Nanobody variants against a Sphingomonadales DUF4145 domain-containing protein

The surface covered by the nanobody was a patch of helices and adjoining loops on a DUF4145 domain-containing protein from Sphingomonadales. It mixed nonpolar side chains with polar and charged ones.

Target sequence, possibly a single domain of the protein: MPQTQFKADCPHCLTRSAGFAIVHQWPHRNAGNHAYIIGQCGLCNNGVIVHAIAHNNSSFPDLTRNSVDFIRPKYEMRNFWPSRSIDVPENLPKNVENFYLQGLESLRAERWDAAGAMFRKSLDVGTKLISPELKSESLFSRINTLVERHLLTEAMGQWSHEIRIDGNGAVHDELPETESDANAIQKFTEAFLRYAFTLPSMVAQNRSKRDEKSPANESEKSAG

Starting nanobody: EVQLVESGGGVVQPGGSLRLSCAASGFTIGDYAMYWYRQAAGIERELIASINSDGITNYVDSVKGRFTISRDNSENTMYLQMNSLRAEDTGLYYCARTKYPLVPALALSPEDIDYWGQGTLVTVSS

Co-folded model of the target and the binder:
């Protein structure tokens, strides 16, 4: 049998659905259908640890001899180290998400100029999706207009004045982006994405859950 | 289960009118941005109209002034009123839901759609 694998988003190179070779595993002593698995990313060669559960089994099988598909309902990845996508806002448009992910990848590779450029591109696309009539304004001007219209908070407006929103706002700005600059724009971008995309989608999801619930008896205890 | 069901398609003469309906179940239609796409034979689906959760509408130029998107939250239904129909409007019409309640722009990719209807056929011929 060739090398066994599982698929997951790689927390190191940020590739979605990357293949991981299973290098080692050991059982959880106190839960026979639980195991810890060491995986190696097939793209970036970095390692991860997975706490996995084999549902509907009395013990966790030896996956060094068998392929695992963690997308199937039989297996669950309970924990994953390092965390896979915990720092990526949910419910983002694909182009916005792609630029943000490229920014995070560049940041982890210590390429500060590339990271800053990608985060600003994510902001640029995201703000144009929210207010397409402002597409001709500079990113900084667009953000200020969104604050004036109460589409962004006053705090975000004040924050935008303390950081370098337009990465090339001065034609002759020859100073490279520092680590501090890249981290500052990353934090602002994350806050914007959560405010403009993640939170509104979560509100809609919560309303759907309330509409589906019976008025009674949701707190029933597990009989297990 | 989320479902989108289109109806109201048919055969109509040039210059005529049709109203398409998209009945939604499994979610509240007013909480989401909703879209109409159309697909002519041999061509990829094109986005033609949108309405976001705040009721802001957008249209592509080829239908602006002739088509009107609307919704009735009490019936959980979105509509597309099509007036002054032309032969080039012939095609399969789909309703679609995105995850992005506040996005009024027509620049989203098909990957940003989380649910599609089955489509309703509109034929404009004499």
């Amino acid at each position: 049998m060739p090398q066994t694998q599982f698929k997951a988003d790689c927390p190191h190179c940020l590739t979605r659905s990357a293949g991981f070779a299973i290098v080692h595993q050991w059982p959880h002593r106190n839960a026979g259908n639980h195991a810890y698995i060491i995986g190696q990313c097939g793209l970036c060669n970095n390692g991860v640890i997975v706490h996995a559960i084999a549902h509907n089994n009395s013990s966790f099988p030896d996956l060094t001899r068998n392929s695992v598909d963690f997308i199937r309902p039989k297996y669950e990845m309970r924990n994953f180290w390092p965390s896979r996508s915990i720092d990526v806002p949910e419910n983002l448009p694909k182009n916005v998400e792609n630029f943000y992910l490229q920014g995070l990848e560049s940041l982890r590779a210590e390429r500060w100029d590339a990271a800053g450029a990608m985060f600003r591109k994510s902001l640029d696309v995201g703000t144009k999706l929210i207010s397409p009539e402002l597409k001709s304004e500079s990113l900084f001007s667009r953000i200020n207009t969104l604050v004036e219209r109460h589409l962004l908070t006053e705090a975000m407006g004040q924050w935008s004045h303390e950081i370098r929103i337009d990465g090339n706002g001065a034609v002759h700005d020859e100073l490279p982006e520092t680590e501090s600059d890249a981290n500052a724009i990353q934090k602002f971008t994350e806050a914007f994405l959560r405010y403009a995309f993640t939170l509104p989608s979560m509100v809609a999801q919560n309303r759907s859950k309330r509409d589906e619930k019976s008025p009674a008896n949701e707190s029933e205890k597990s009989a297990g | 289960e989320v479902q989108l069901v289109e109806s109201g398609g048919g055969v109509v003469q040039p210059g005529g009118s049709l109203r398409l309906s998209c009945a939604a179940s499994g979610f509240t239609i007013g909480d989401y941005a909703m879209y109409w796409y159309r697909q002519a034979a041999g061509i990829e689906r094109e986005l033609i109209a949108s309405i976001n959760s705040d009721g802001i509408t957008n249209y592509v130029d080829s239908v602006k002034g002739r088509f009107t998107i609307s919704r009735d939250n009490s019936e959980n239904t979105m509509y597309l009123q099509m007036n002054s129909l032309r032969a080039e409007d012939t095609g399969l019409y789909y309703c679609a839901r995105t995850k992005y309640p506040l996005v009024p722009a027509l620049a989203l990719s098909p990957e940003d759609i989380d649910y599609w209807g089955q489509g309703t056929l509109v034929t404009v011929s004499s």

Positions were numbered sequentially along each chain, not by an antibody scheme, and all changes were in the binder. Every structure and effect on binding was computed rather than measured, and is at best a plausible estimate. Each variant was made from and compared with the incumbent, the best design up to that point.

Variant 1. Y to K at position 32 in CDR1, with L to M at position 102 in CDR3, was expected to reduce affinity. Neither the starting design nor the variant could be placed reliably on the target, so no contacts explained the result.

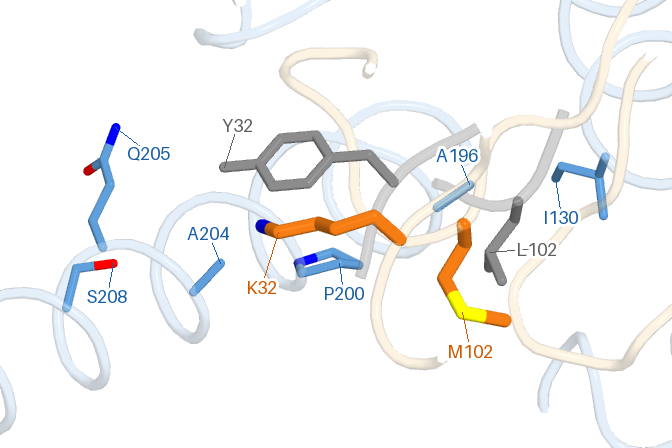
Y to K at position 32 and L to M at position 102, with old side chains gray, new ones orange and target residues, including P200, A204 and S208, blue. These views use one predicted model apiece and draw its polar contacts as dashes; the text counts only contacts that most of the models share.

Variant 2. G to A at position 26 in CDR1 and L to H at position 108 in CDR3 were together expected to reduce affinity. The binding mode remained uncertain, leaving the cause unknown.

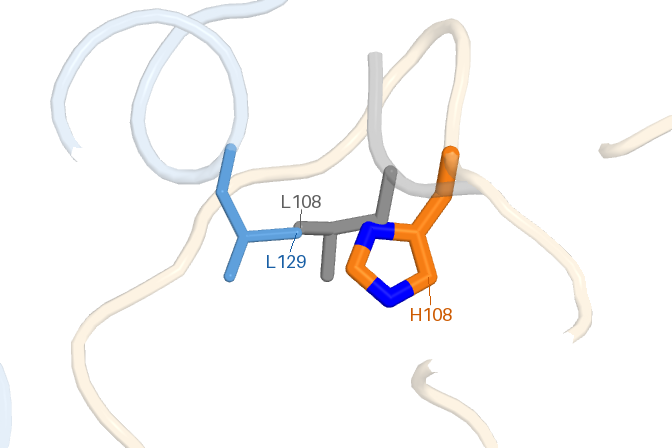
L to H at position 108 with target L129, the old binder superimposed on the new pose.

Variant 3. With D to Y at position 31 in CDR1 and L to W at position 108, affinity was expected to fall. Adding two aromatic side chains produced no dependable complex to interpret, and the starting design remained the incumbent.

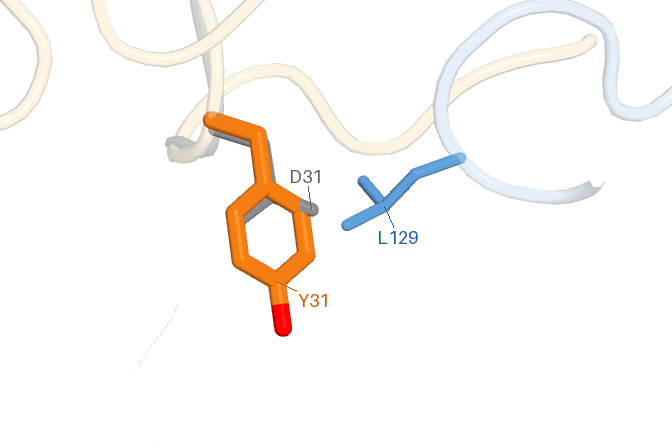
D to Y at position 31 with target L129, the old binder overlaid on the new pose.

Variant 4. A to S at position 105 in CDR3 was expected to enhance affinity greatly and was carried forward. The nanobody now took a well-defined position, with S105 against target L129 and P132. A small polar side chain may have suited this junction of helix and loop, although those contacts alone did not explain so large a gain.

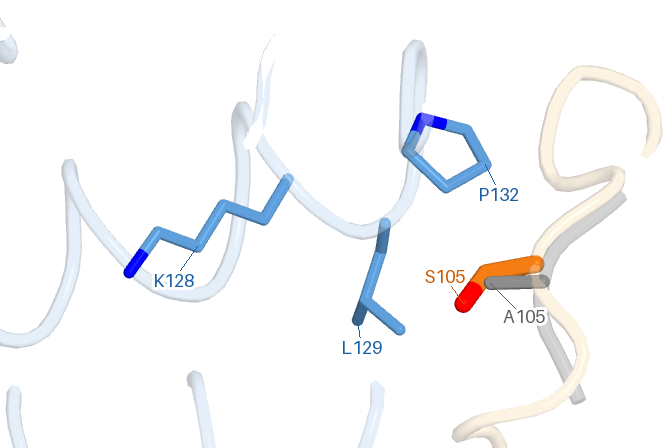
A to S at position 105, with target K128, L129 and P132.

Variant 5. Y to F at position 32 and L to V at position 102 were expected to reduce affinity sharply. In the incumbent, Y32 lay against target A204 and hydrogen-bonded to its backbone and to S208, while binder L102 rested on target P200. The variant had no reliable placement. Losing the hydroxyl, shortening the leucine or both could have been responsible.

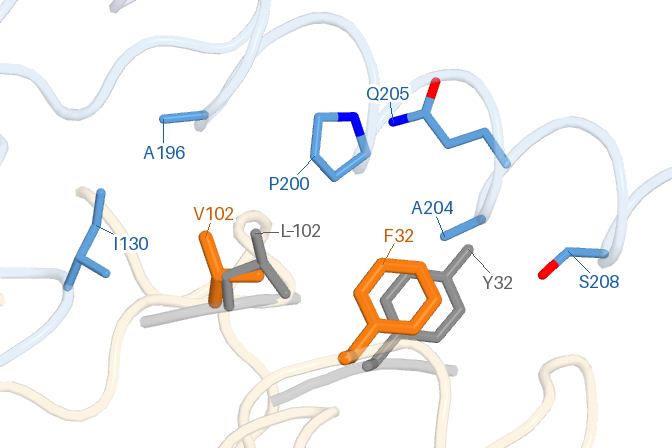
Y to F at position 32 and L to V at position 102, with target P200, A204 and S208.

Variant 6. For L to F at both positions 102 and 108, a large reduction in affinity was expected. L102 had met target P200, whereas L108 had only grazed target P93 and L129. The binding mode became uncertain, perhaps because one or both rings were too bulky.

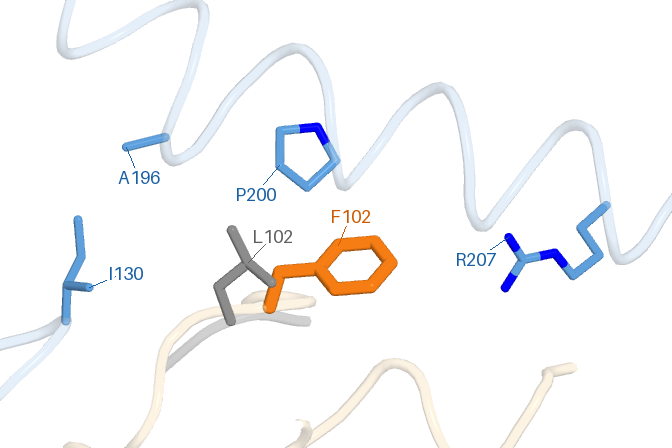
L to F at position 102, with target I130, A196, P200 and R207.

Variant 7. Y to T at position 32, paired with E to D at position 111 in CDR3, was expected to reduce affinity greatly. The complex was no longer well defined. Threonine was probably too short to replace tyrosine at target A204 and S208. Binder E111 had only brushed target K94, but its share of the loss could not be separated.

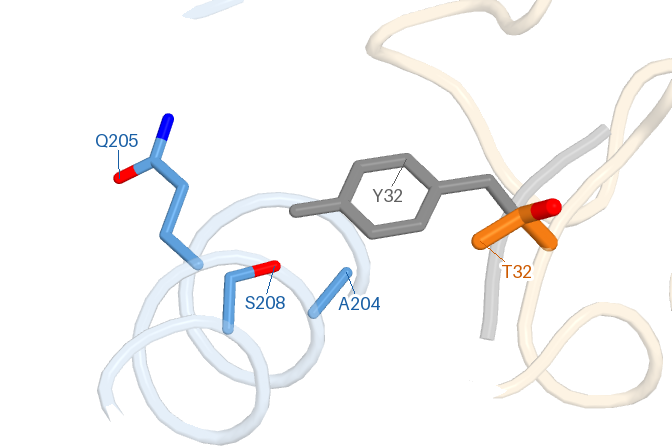
Y to T at position 32, with target A204, Q205 and S208.

Variant 8. K to N at position 99 and P to E at position 104, both in CDR3, were expected to enhance affinity and were kept. N99 gave up lysine's packing against target N91 but retained the hydrogen bonds to N91 and S201. E104, like the proline, lay against target I130 and P132, and it added a backbone-to-backbone hydrogen bond with L129. Proline lacks an amide hydrogen, so replacing it may have allowed this bond, offsetting the like charge of nearby target E133. Elsewhere, binder Y100 gained contact with target F197, and binder E111 with target K94.

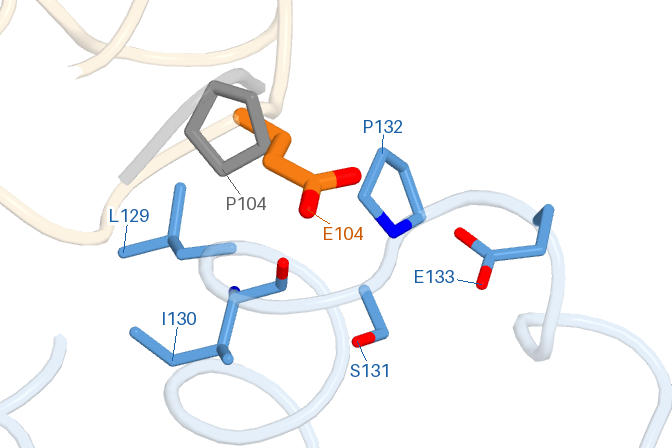
P to E at position 104, with target L129 through E133.

Variant 9. Y to F at position 32 with Y to S at position 100 in CDR3 was expected to reduce affinity severely. Y100 had nestled against target N91, L92, P93 and F197 and hydrogen-bonded to the L92 backbone, while binder Y32 had bonded to target S208. The variant could not be positioned with confidence, plausibly because serine could not fill the ring's space and phenylalanine lacked the hydroxyl.

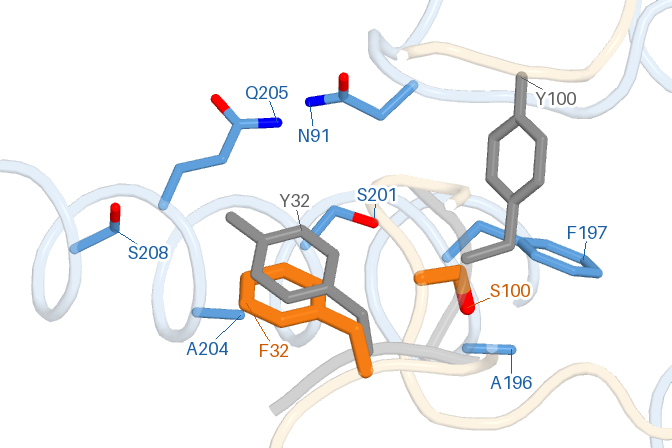
Y to S at position 100 and Y to F at position 32, with target N91, F197, A204 and S208.

Variant 10. On its own, Y to N at position 32 was expected to reduce affinity. Asparagine scarcely reached target A204 and lost the bond to S208, suggesting that polarity without tyrosine's length was insufficient. Binder Y100 and E111 also lost their packing against target F197 and K94, respectively.

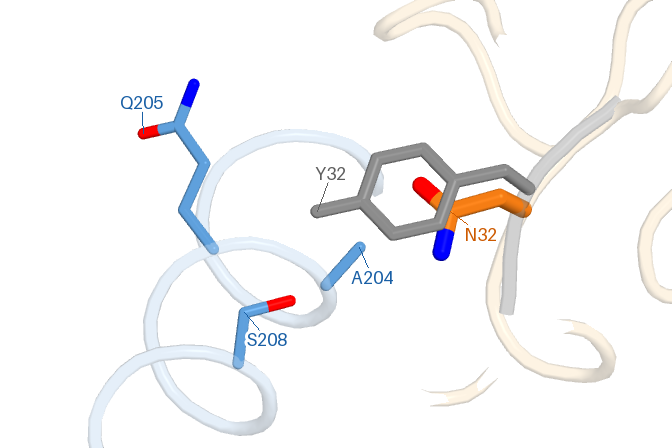
Y to N at position 32, with target A204, Q205 and S208.

Variant 11. A to D at position 107 and S to I at position 109, both in CDR3, were expected to enhance affinity, making this the incumbent. Neither old residue had held a steady contact. D107 only skimmed target L129, while I109 leaned on target K94, possibly using the lysine's nonpolar stem. Binder N99 gained a further hydrogen bond to target S201, although Y100 and E111 lost their packing against target F197 and K94.

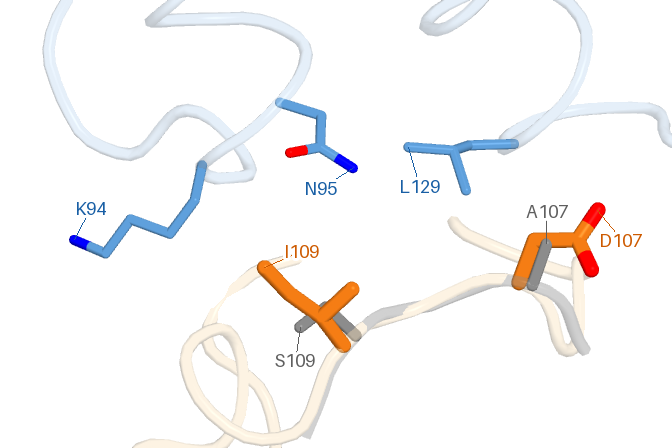
A to D at position 107 and S to I at position 109, with target K94, N95 and L129.

Variant 12. After F to V at position 27 in CDR1 and L to Y at position 102, affinity was expected to drop steeply. Local contacts changed little: position 27 still grazed target S208, and position 102 still met target P200. However, binder N99 lost its side-chain hydrogen bonds to target N91 and S201, so the larger tyrosine may have shifted CDR3.

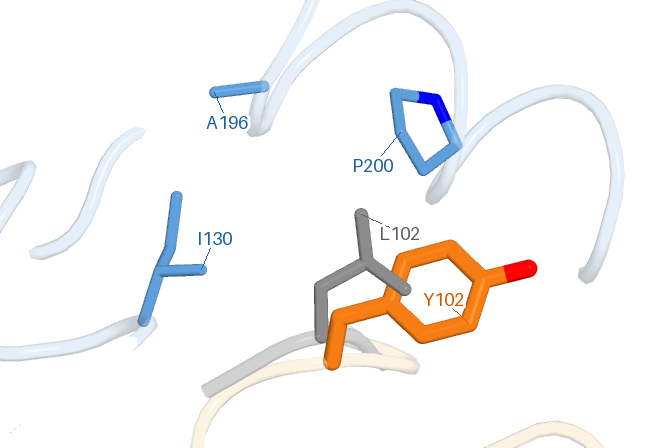
L to Y at position 102, with target I130, A196 and P200.

Variant 13. N to A at position 99 and D to V at position 112 in CDR3 were expected to reduce affinity greatly. N99 had hydrogen-bonded to target N91 and S201, and binder D112 had sat against target P93 and bonded to the K94 backbone. Neither new side chain could form hydrogen bonds, a likely reason why no dependable complex emerged.

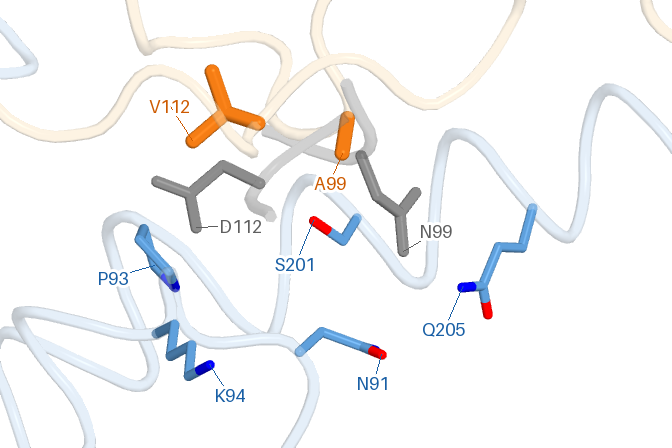
N to A at position 99 and D to V at position 112, with target N91, P93, K94 and S201.

Variant 14. E to Y at position 104 was expected to enhance affinity and was retained. Tyrosine preserved the backbone bond with target L129 and the packing against I130 and P132, added contact with S131, and hydrogen-bonded to E133. Exchanging charge repulsion for a hydrogen bond probably helped. Binder Y100 regained target F197 and binder L102 reached target I130 and A196, while N99 lost its side-chain bond to target S201.

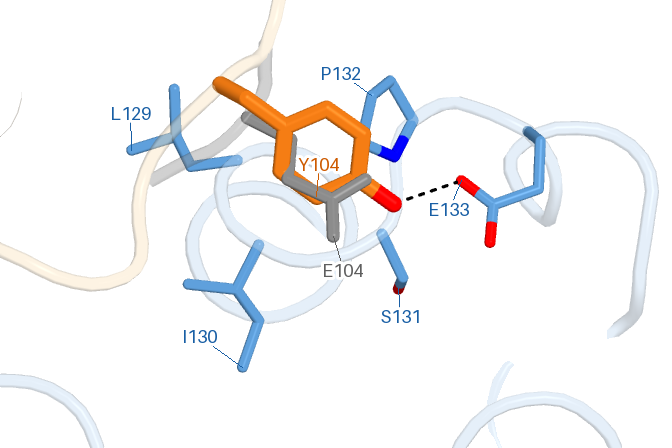
E to Y at position 104, with target L129 through E133.

Variant 14 was the best overall, with predicted affinity far above that of the start. It differed from the start by N99, Y104, S105, D107 and I109.

Final sequence: EVQLVESGGGVVQPGGSLRLSCAASGFTIGDYAMYWYRQAAGIERELIASINSDGITNYVDSVKGRFTISRDNSENTMYLQMNSLRAEDTGLYYCARTNYPLVYSLDLIPEDIDYWGQGTLVTVSS

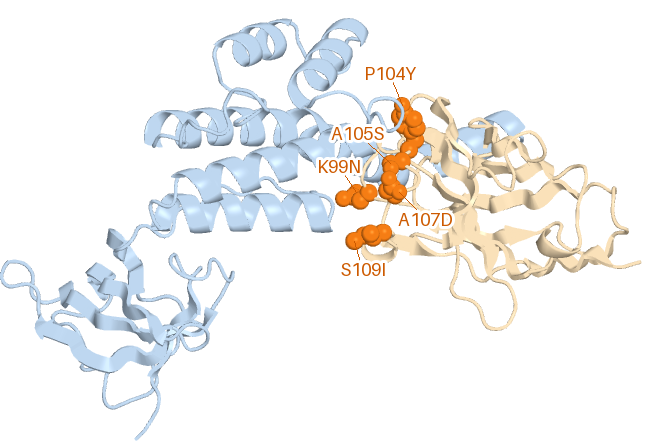
The whole final complex, with the target pale blue, the binder pale orange and side chains that differ from the start as orange spheres.

The predictions favored an interface carried mainly by CDR3. It had a small serine at 105 against target L129 and P132, and at 104 an uncharged aromatic able to hydrogen-bond to target E133, both pairing their backbones with target L129. Tyrosine at 100 covered target N91 to P93 and F197, while nonpolar P101, L102 and V103 met the patch around target P200, I130 and L129. Hydrogen-bonding side chains at 99 and 112 engaged target N91, Q205 and the K94 backbone. In CDR1, Y32 spanned target A204 and S208, D31 formed a salt bridge with target R207, and T28 bonded to target D211.

The predictions disfavored shortening Y32 and preferred tyrosine to an acid at 104. On the less certain evidence of paired changes, they also argued against aromatics at 102, a small residue at 100, and nonpolar side chains at 99 and 112.